# Designing a minibinder for a tail assembly chaperone

A glutamine stands on one of the target's helices, offering hydrogen bonds amid a surface rich in leucine and methionine. The target is a tail assembly chaperone from a viral metagenome, possibly a single domain of it, and an 87-residue minibinder lays two helices against it. Every structure here is modelled, and every verdict on binding is a prediction drawn from the modelled interface, not a measurement.

Target sequence: MNLLAKAEPTYLKLADGEDYEIPVLNLTTLANIEKTMGFGLARLQTKMIEETATTLRLTIYALLHETNPKLSLEEVGELVTFDVMKDVSEVLSKVLSIAM

Starting binder: DEEAKKEFAEAVERYLEEVERGNEEMEEAKKRLKERLEEVLEGGVSEEEREKAEEMYEVIIGWFDAFSDLVALATKEIEKEERRIAR

The two are predicted to dock like this:
């Protein structure tokens, strides 16, 4: 049993090998993500189907923006390679299954 | 305030309708993606080409699932807030 304060941030590793923190997902941070993306999460699935690459890049950018404000959308697009897409989806699925 | 509660409930209803439509579209998209993979494989591909096609399929399905999970989490949080306000 660890006696230290518990903070378990989640990180996404991008193509530069660096770890980027994503925020704890709650109504406040989810609303910030929607504001950054420019559309509500209810439309995310439709957007993914219609504009897959654009939506992927935008969503990863939005997930990272609050905690990594200097990271631009262009930089995210360069750092999200095919291998990164696979790794990030697995990390995100684990984080979301725990939160659920 | 009763007017604010009504407006929020209506917004949640619209949100849930959009999510349901998205869920239906996602199921259809997964079916079409699977059919496209099968068509590629039936077209006579090398072992390397087969492995690449299957990997691409798996990656895309993984993101479909991750985004569906994100939407489900958002829905859970919104429904929890709706119950809090309705009290």
């Amino acid at each position: 049993m660890n006696l230290l304060a518990k903070a378990e941030p989640t990180y996404l590793k991008l193509a530069d090998g660096e770890d980027y923190e994503i925020p704890v997902l709650n109504l406040t941070t989810l609303a910030n993500i929607e504001k950054t993306m420019g559309f509500g999460l209810a439309r995310l699935q439709t957007k993914m189907i219609e504009e897959t690459a654009t939506t992927l890049r935008l969503t990863i950018y939005a997930l990272l923006h609050e905690t990594n404000p200097k990271l631009s959308l262009e930089e995210v697009g360069e750092l999200v390679t095919f291998d990164v897409m696979k790794d990030v989806s697995e990390v995100l699925s684990k984080v979301l299954s725990i939160a659920m | 305030d009763e007017e604010a509660k009504k407006e929020f409930a209506e917004a949640v209803e619209r949100y849930l309708e959009e999510v349901e439509r998205g869920n239906e579209e996602m199921e259809e998209a997964k079916k079409r993606l699977k059919e496209r993979l099968e068509e590629v494989l039936e077209g006579g591909v090398s072992e390397e080409e087969r492995e690449k096609a299957e990997e691409m399929y798996e990656v895309i399905i993984g993101w479909f699932d991750a985004f569906s999970d994100l939407v489900a989490l958002a829905t859970k949080e919104i429904e929890k807030e709706e119950r809090r306000i309705a009290r």

Each mutant carries substitutions in the binder and is compared with the reference, the best design so far.

## 1. E18F/V19Y/E77V

Q: On the binder's first helix, E18 touches target A42 and R43, and V19 touches A42. On the second, E77 meets target L27. Which is predicted to bind more tightly, E18F/V19Y/E77V or the reference?

A: The reference, by far. V77 reaches target L27 and L30, but F18 only grazes A42 and Y19 only brushes Q45. The rings may fit poorly here, though no substitution is tested alone.

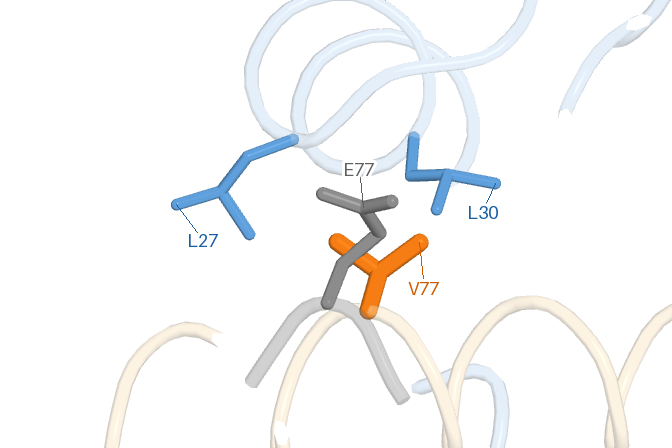
E77V beside target L27 and L30, with the old side chain gray, the new one orange and target residues blue. Each close-up shows one of several predicted models, with close polar atoms joined by dashes; only those that persist from model to model count as bonds in the text.

## 2. V19I

Q: Binder V19 rests against target A42. What does V19I do to the modelled interaction?

A: It loosens it. I19 still meets A42, and binder Y15 gains hydrogen bonds to target E34 and the A42 backbone. These contacts do not explain the loss.

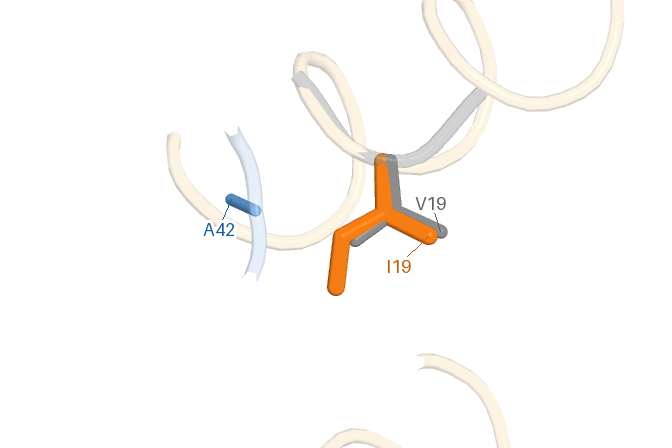
V19I beside target A42.

## 3. G62H/W63I/V71H

Q: On the second helix, G62 skims target S89 and V71 touches L44 and Q45. W63 nestles among target L56, I60, M85, V88, S89 and L92, hydrogen-bonding to the M85 backbone. Is G62H/W63I/V71H likely to gain or lose affinity?

A: It is predicted to lose a great deal, and the binder cannot be placed reliably. Isoleucine lacks tryptophan's broad ring and its hydrogen-bond donor, a plausible cause, but either histidine could contribute.

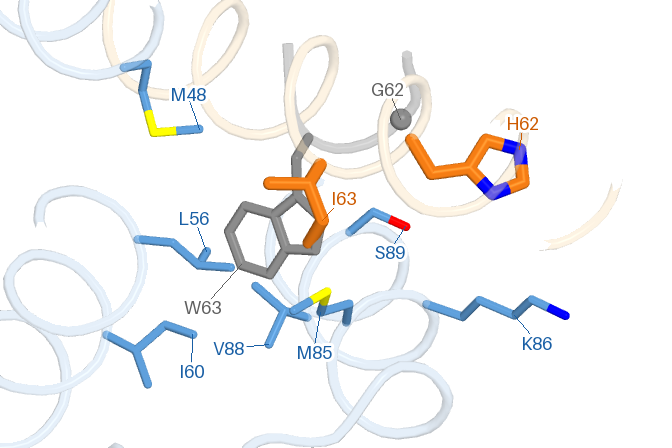
W63I and G62H, with target residues including L56, I60, M85 and S89.

## 4. V19D/L70T/A74Q

Q: Binder V19 touches target A42, L70 lies against L41 and L96, and A74 also meets L41. Would V19D/L70T/A74Q make predicted binding better or worse?

A: Much worse, with no trustworthy arrangement of the complex. All three substitutions put polar groups against nonpolar partners, probably shedding water without compensation. Their separate effects are unknown.

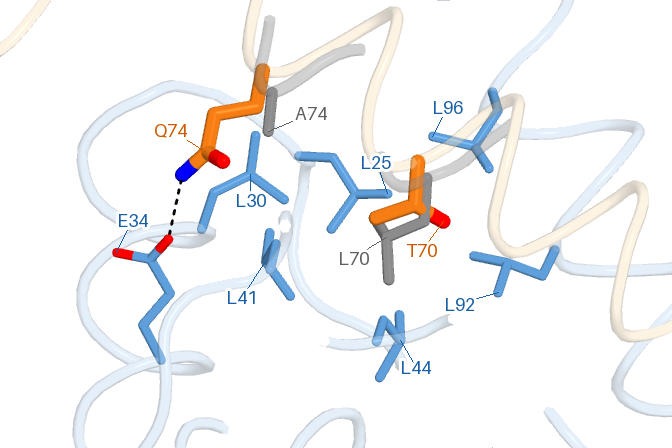
L70T and A74Q, with target residues including L41, L44 and L96.

## 5. M26F/A29S/L70V

Q: On the first helix, M26 touches target Q45 and A29 touches I49, while L70 on the second meets L41 and L96. Does M26F/A29S/L70V compromise predicted binding?

A: Yes, severely. F26 adds target M48 and I49, V70 adds L44, and S29 nearly loses I49. Having more neighbours evidently need not mean fitting better, and the contacts identify no single culprit.

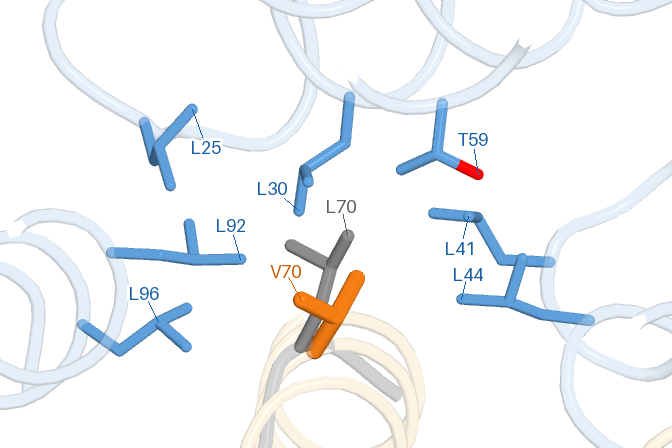
L70V, with target residues including L41, L44 and L96.

## 6. V71S

Q: Binder V71 sits against target L44 and Q45. Is V71S expected to improve, impair or maintain binding?

A: It likely impairs it. S71 hydrogen-bonds to the backbone of target L41 but gives up valine's contacts. The new bond apparently cannot repay the lost nonpolar packing.

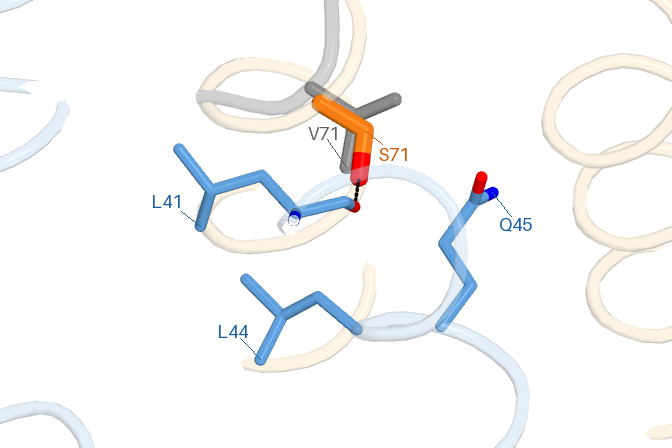
V71S near target L41, L44 and Q45.

## 7. E81R

Q: Late in the second helix, E81 touches target L27. Which binds more tightly in the prediction, E81R or the reference?

A: The reference does. R81 keeps the L27 contact, so packing offers no explanation. The charge reversal may be unfavourable, though no specific repulsion appears.

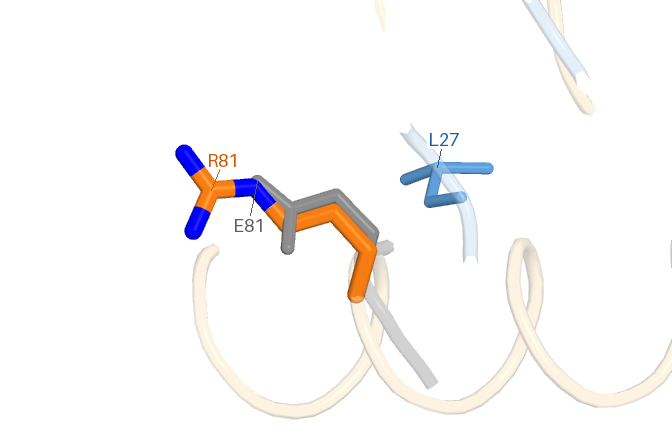
E81R beside target L27.

## 8. G22I

Q: G22, on the first helix, lies just within reach of target Q45 and T46. How does G22I change the predicted interaction?

A: It loosens it greatly. I22 presses against target A42 and Q45, while binder Y15, E18 and V19 all lose A42. The bulky side chain probably wedges this stretch of helix away from the target.

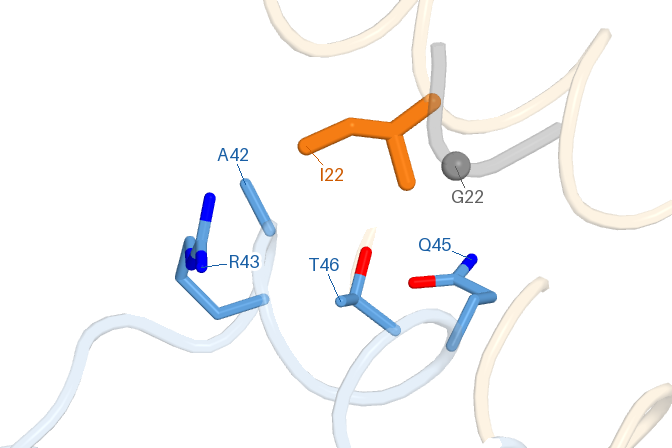
G22I near target A42, R43, Q45 and T46.

## 9. E77L

Q: Binder E77 lies against target L27. Is E77L likely to gain or lose affinity?

A: It is predicted to gain. L77 touches target N26 as well as L27, and binder W63 picks up target M48 and T52. Leucine probably suits this nonpolar neighbour better than a charged carboxylate does. Valine here came with two other substitutions, so mutant 1 is no fair comparison. E77L is carried forward as the reference.

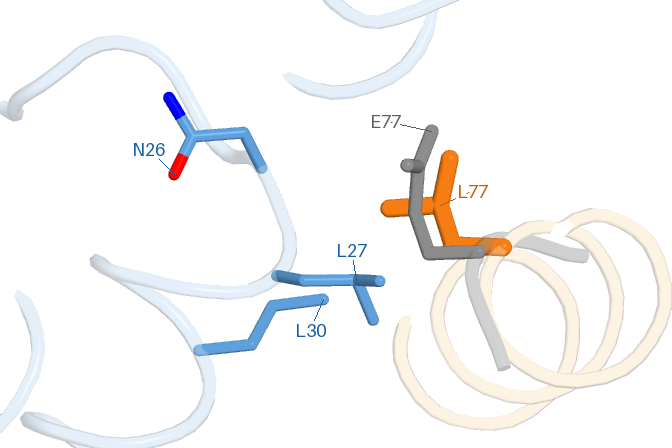
E77L near target N26, L27 and L30.

## 10. L70A

Q: In the reference, binder L70 leans on target L41. Would L70A be predicted to bind better or worse?

A: Far worse. A70 touches target L96 but loses L41. A lone methyl probably leaves a gap among the target's leucines, consistent with the losses of the mutants carrying threonine or valine here.

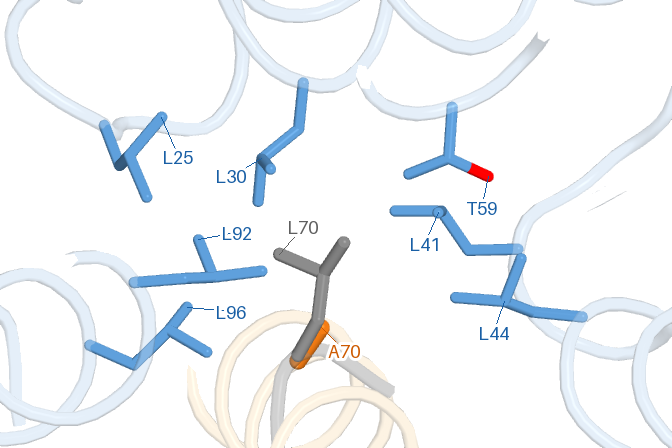
L70A, with target residues including L41, L44, L92 and L96.

## 11. G22A/F64Y/K76R

Q: Binder G22 skirts target Q45 and T46, F64 touches M48, and K76 touches M100. Does G22A/F64Y/K76R compromise predicted binding?

A: No, it roughly matches the reference, which stays. A22 meets target Q45, while Y64 and R76 keep the old partners. The changes are conservative, and position 22 seems to have room for a methyl, at least in this combination.

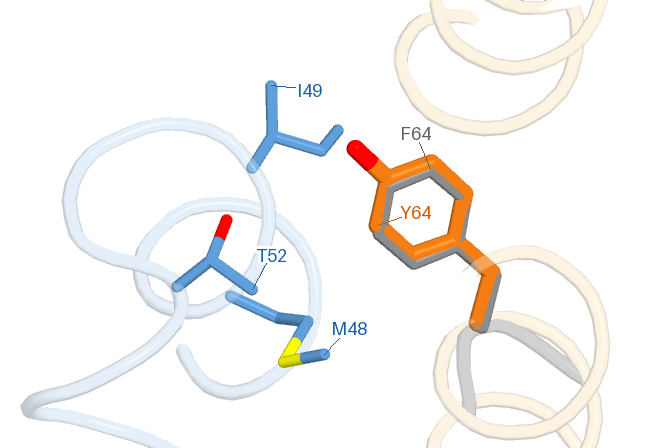
F64Y near target M48, I49 and T52.

## 12. G22L/D69E/E81M

Q: Binder G22 has only glancing contact with target Q45 and T46, as does D69 with L96, while E81 touches L27. Should we expect G22L/D69E/E81M to improve, impair or maintain binding?

A: It likely impairs it badly, and no dependable binding position emerges. Crowding by binder L22 would echo G22I, but the other substitutions cannot be cleared.

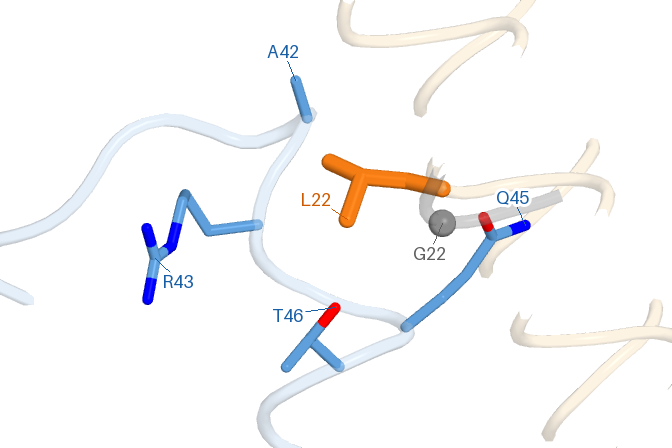
G22L with target A42, R43, Q45 and T46.

## 13. V71P

Q: Binder V71 contacts target L44 and Q45. Which is the tighter predicted binder, V71P or the reference?

A: The reference. P71 keeps target Q45 but trades L44 for L41, which binder L70 and A74 both lose. Like serine, proline forfeits L44, and it may also distort the helix because it lacks a backbone NH.

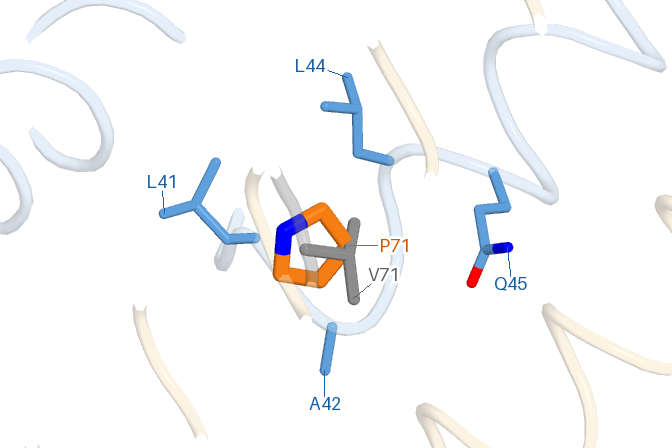
V71P near target L41, A42, L44 and Q45.

## 14. L73F

Q: On the second helix, L73 lies among target L25, L96 and A99. What does L73F do to the modelled interaction?

A: Nothing notable; it holds, and the reference stays. F73 keeps those partners and adds target L30. This nonpolar patch seems roomy enough for a ring without rewarding it.

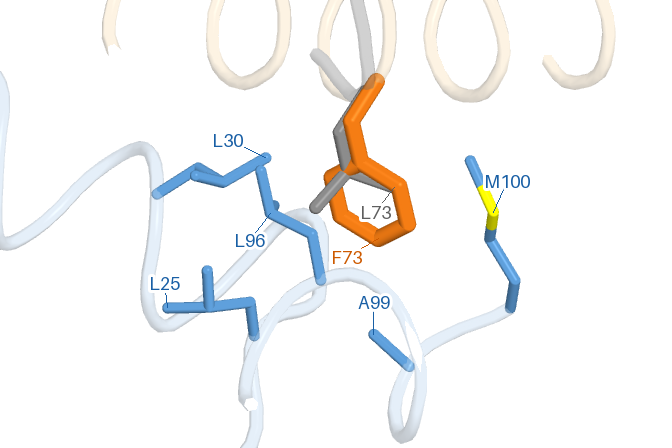
L73F, with target residues including L25, L30, L96 and A99.

## 15. E25H

Q: On the first helix, E25 hydrogen-bonds to target T46. Is E25H likely to gain or lose affinity?

A: Likely neither, so the reference is kept. H25 also hydrogen-bonds to T46, suggesting that this hydroxyl does not need a negatively charged partner.

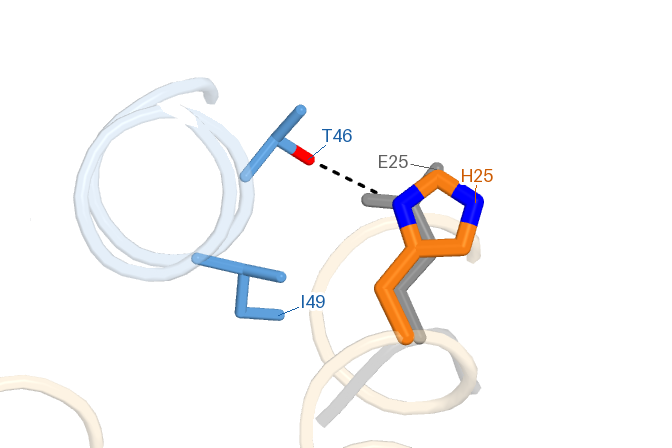
E25H near target T46 and I49.

## 16. Y15R

Q: Binder Y15, on the first helix, rests on target A42. Would Y15R make the modelled binding better or worse?

A: Worse. R15 keeps A42 and forms a salt bridge with target E34. Water competes for such charges, so the bridge may be worth less than the aromatic ring it replaces.

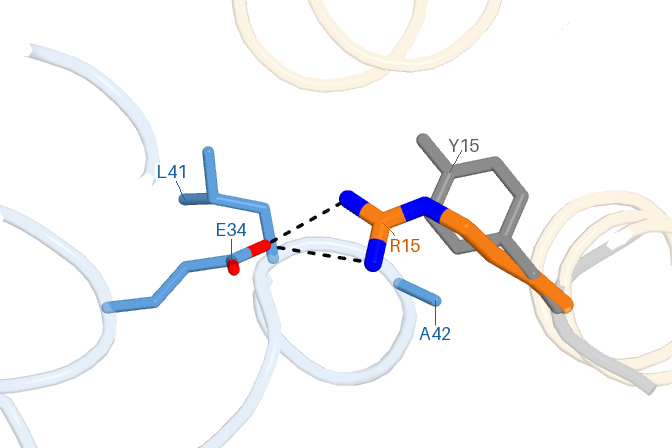
Y15R near target E34, L41 and A42.

## 17. L73I

Q: Binder L73 touches target L25, L96 and A99. Does L73I compromise predicted binding?

A: No, it is about level with the reference, which remains. I73 keeps target L25 and L96 and exchanges A99 for V95. Together with L73F, this suggests the patch accepts various nonpolar shapes.

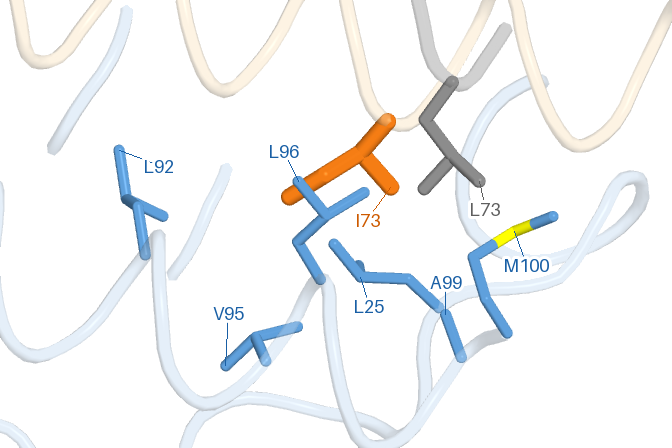
L73I, with target residues including L25, V95, L96 and A99.

## 18. E27A

Q: Binder E27, on the first helix, has no lasting contact with the target. Is E27A expected to improve, impair or maintain binding?

A: It likely maintains it, and the reference is unchanged. Binder A27 makes no steady contact either, as expected for a position outside the interface.

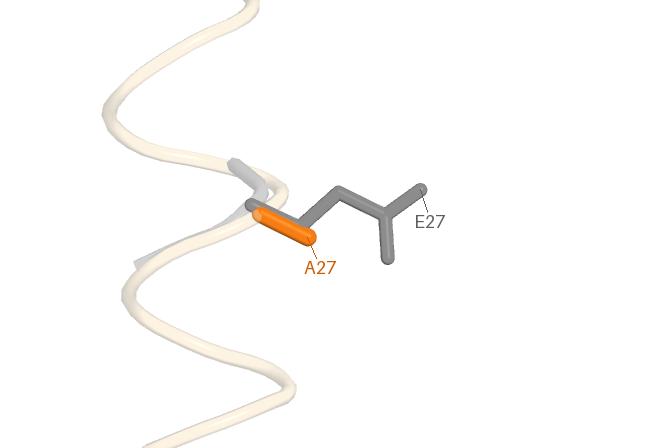
E27A, with no target residue near enough to draw.

## 19. Y15F/F67A/D69E

Q: Binder Y15 touches target A42, and D69 grazes L96. F67, on the second helix, reaches target L44, M48, T55, L56, T59 and L92. Which is predicted to bind more tightly, Y15F/F67A/D69E or the reference?

A: The mutant, which becomes the reference. F15 keeps target A42, A67 sits against L44, Q45 and M48, and the longer E69 reaches S93 and L96. Removing the ring at 67 may let the helix settle differently, but no substitution can be credited alone. D69E also appeared in mutant 12, so it guarantees nothing by itself.

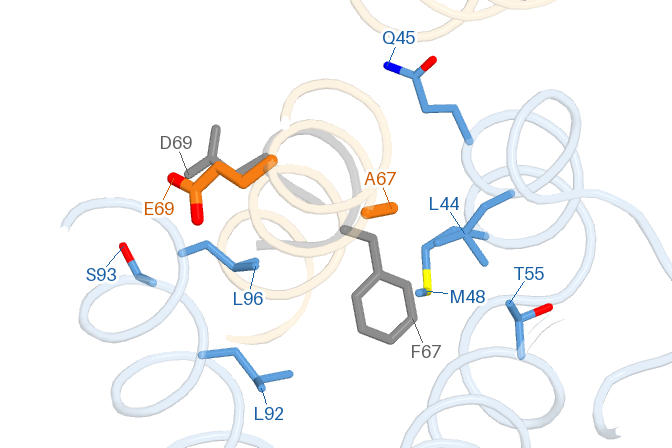
F67A and D69E, with target residues including L44, Q45, M48, S93 and L96.

## The resulting design

The best design is Y15F/F67A/D69E/E77L. Its interface is modelled with confidence, and it is predicted to bind far better than the starting binder.

Final binder: DEEAKKEFAEAVERFLEEVERGNEEMEEAKKRLKERLEEVLEGGVSEEEREKAEEMYEVIIGWFDAASELVALATKLIEKEERRIAR

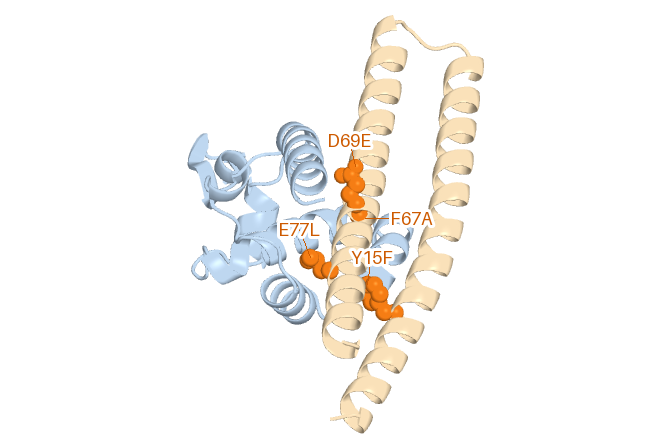
The final complex, with the target pale blue, the binder pale orange and side chains that differ from the start as orange spheres.

## What this target wants

The predictions favor a largely nonpolar face on the binder's second helix. W63 fills the target pocket around L56, I60, M85 and L92, although it was never replaced alone. Leucine at 70 covers target L41 and L96, valine at 71 lies by Q45, and leucine at 77 beats glutamate against L27. Position 73 accepts leucine, isoleucine or phenylalanine. Alanine at 67 and glutamate at 69 are favored as a set with F15.

On the first helix, the predictions favor a ring at 15 and valine at 19 against target A42, with glycine or perhaps alanine at 22. Binder N23 and S68 hydrogen-bond to target Q45, though neither was varied, and either glutamate or histidine at 25 serves target T46.

The modelled results argue against bulk at binder position 22, shrinking L70, serine or proline at 71, isoleucine at 19, and arginine at 15 or 81. Where nonpolar packing or an aromatic ring is traded for a hydrogen bond or salt bridge, as at 71 and 15, the predictions favor the original residue.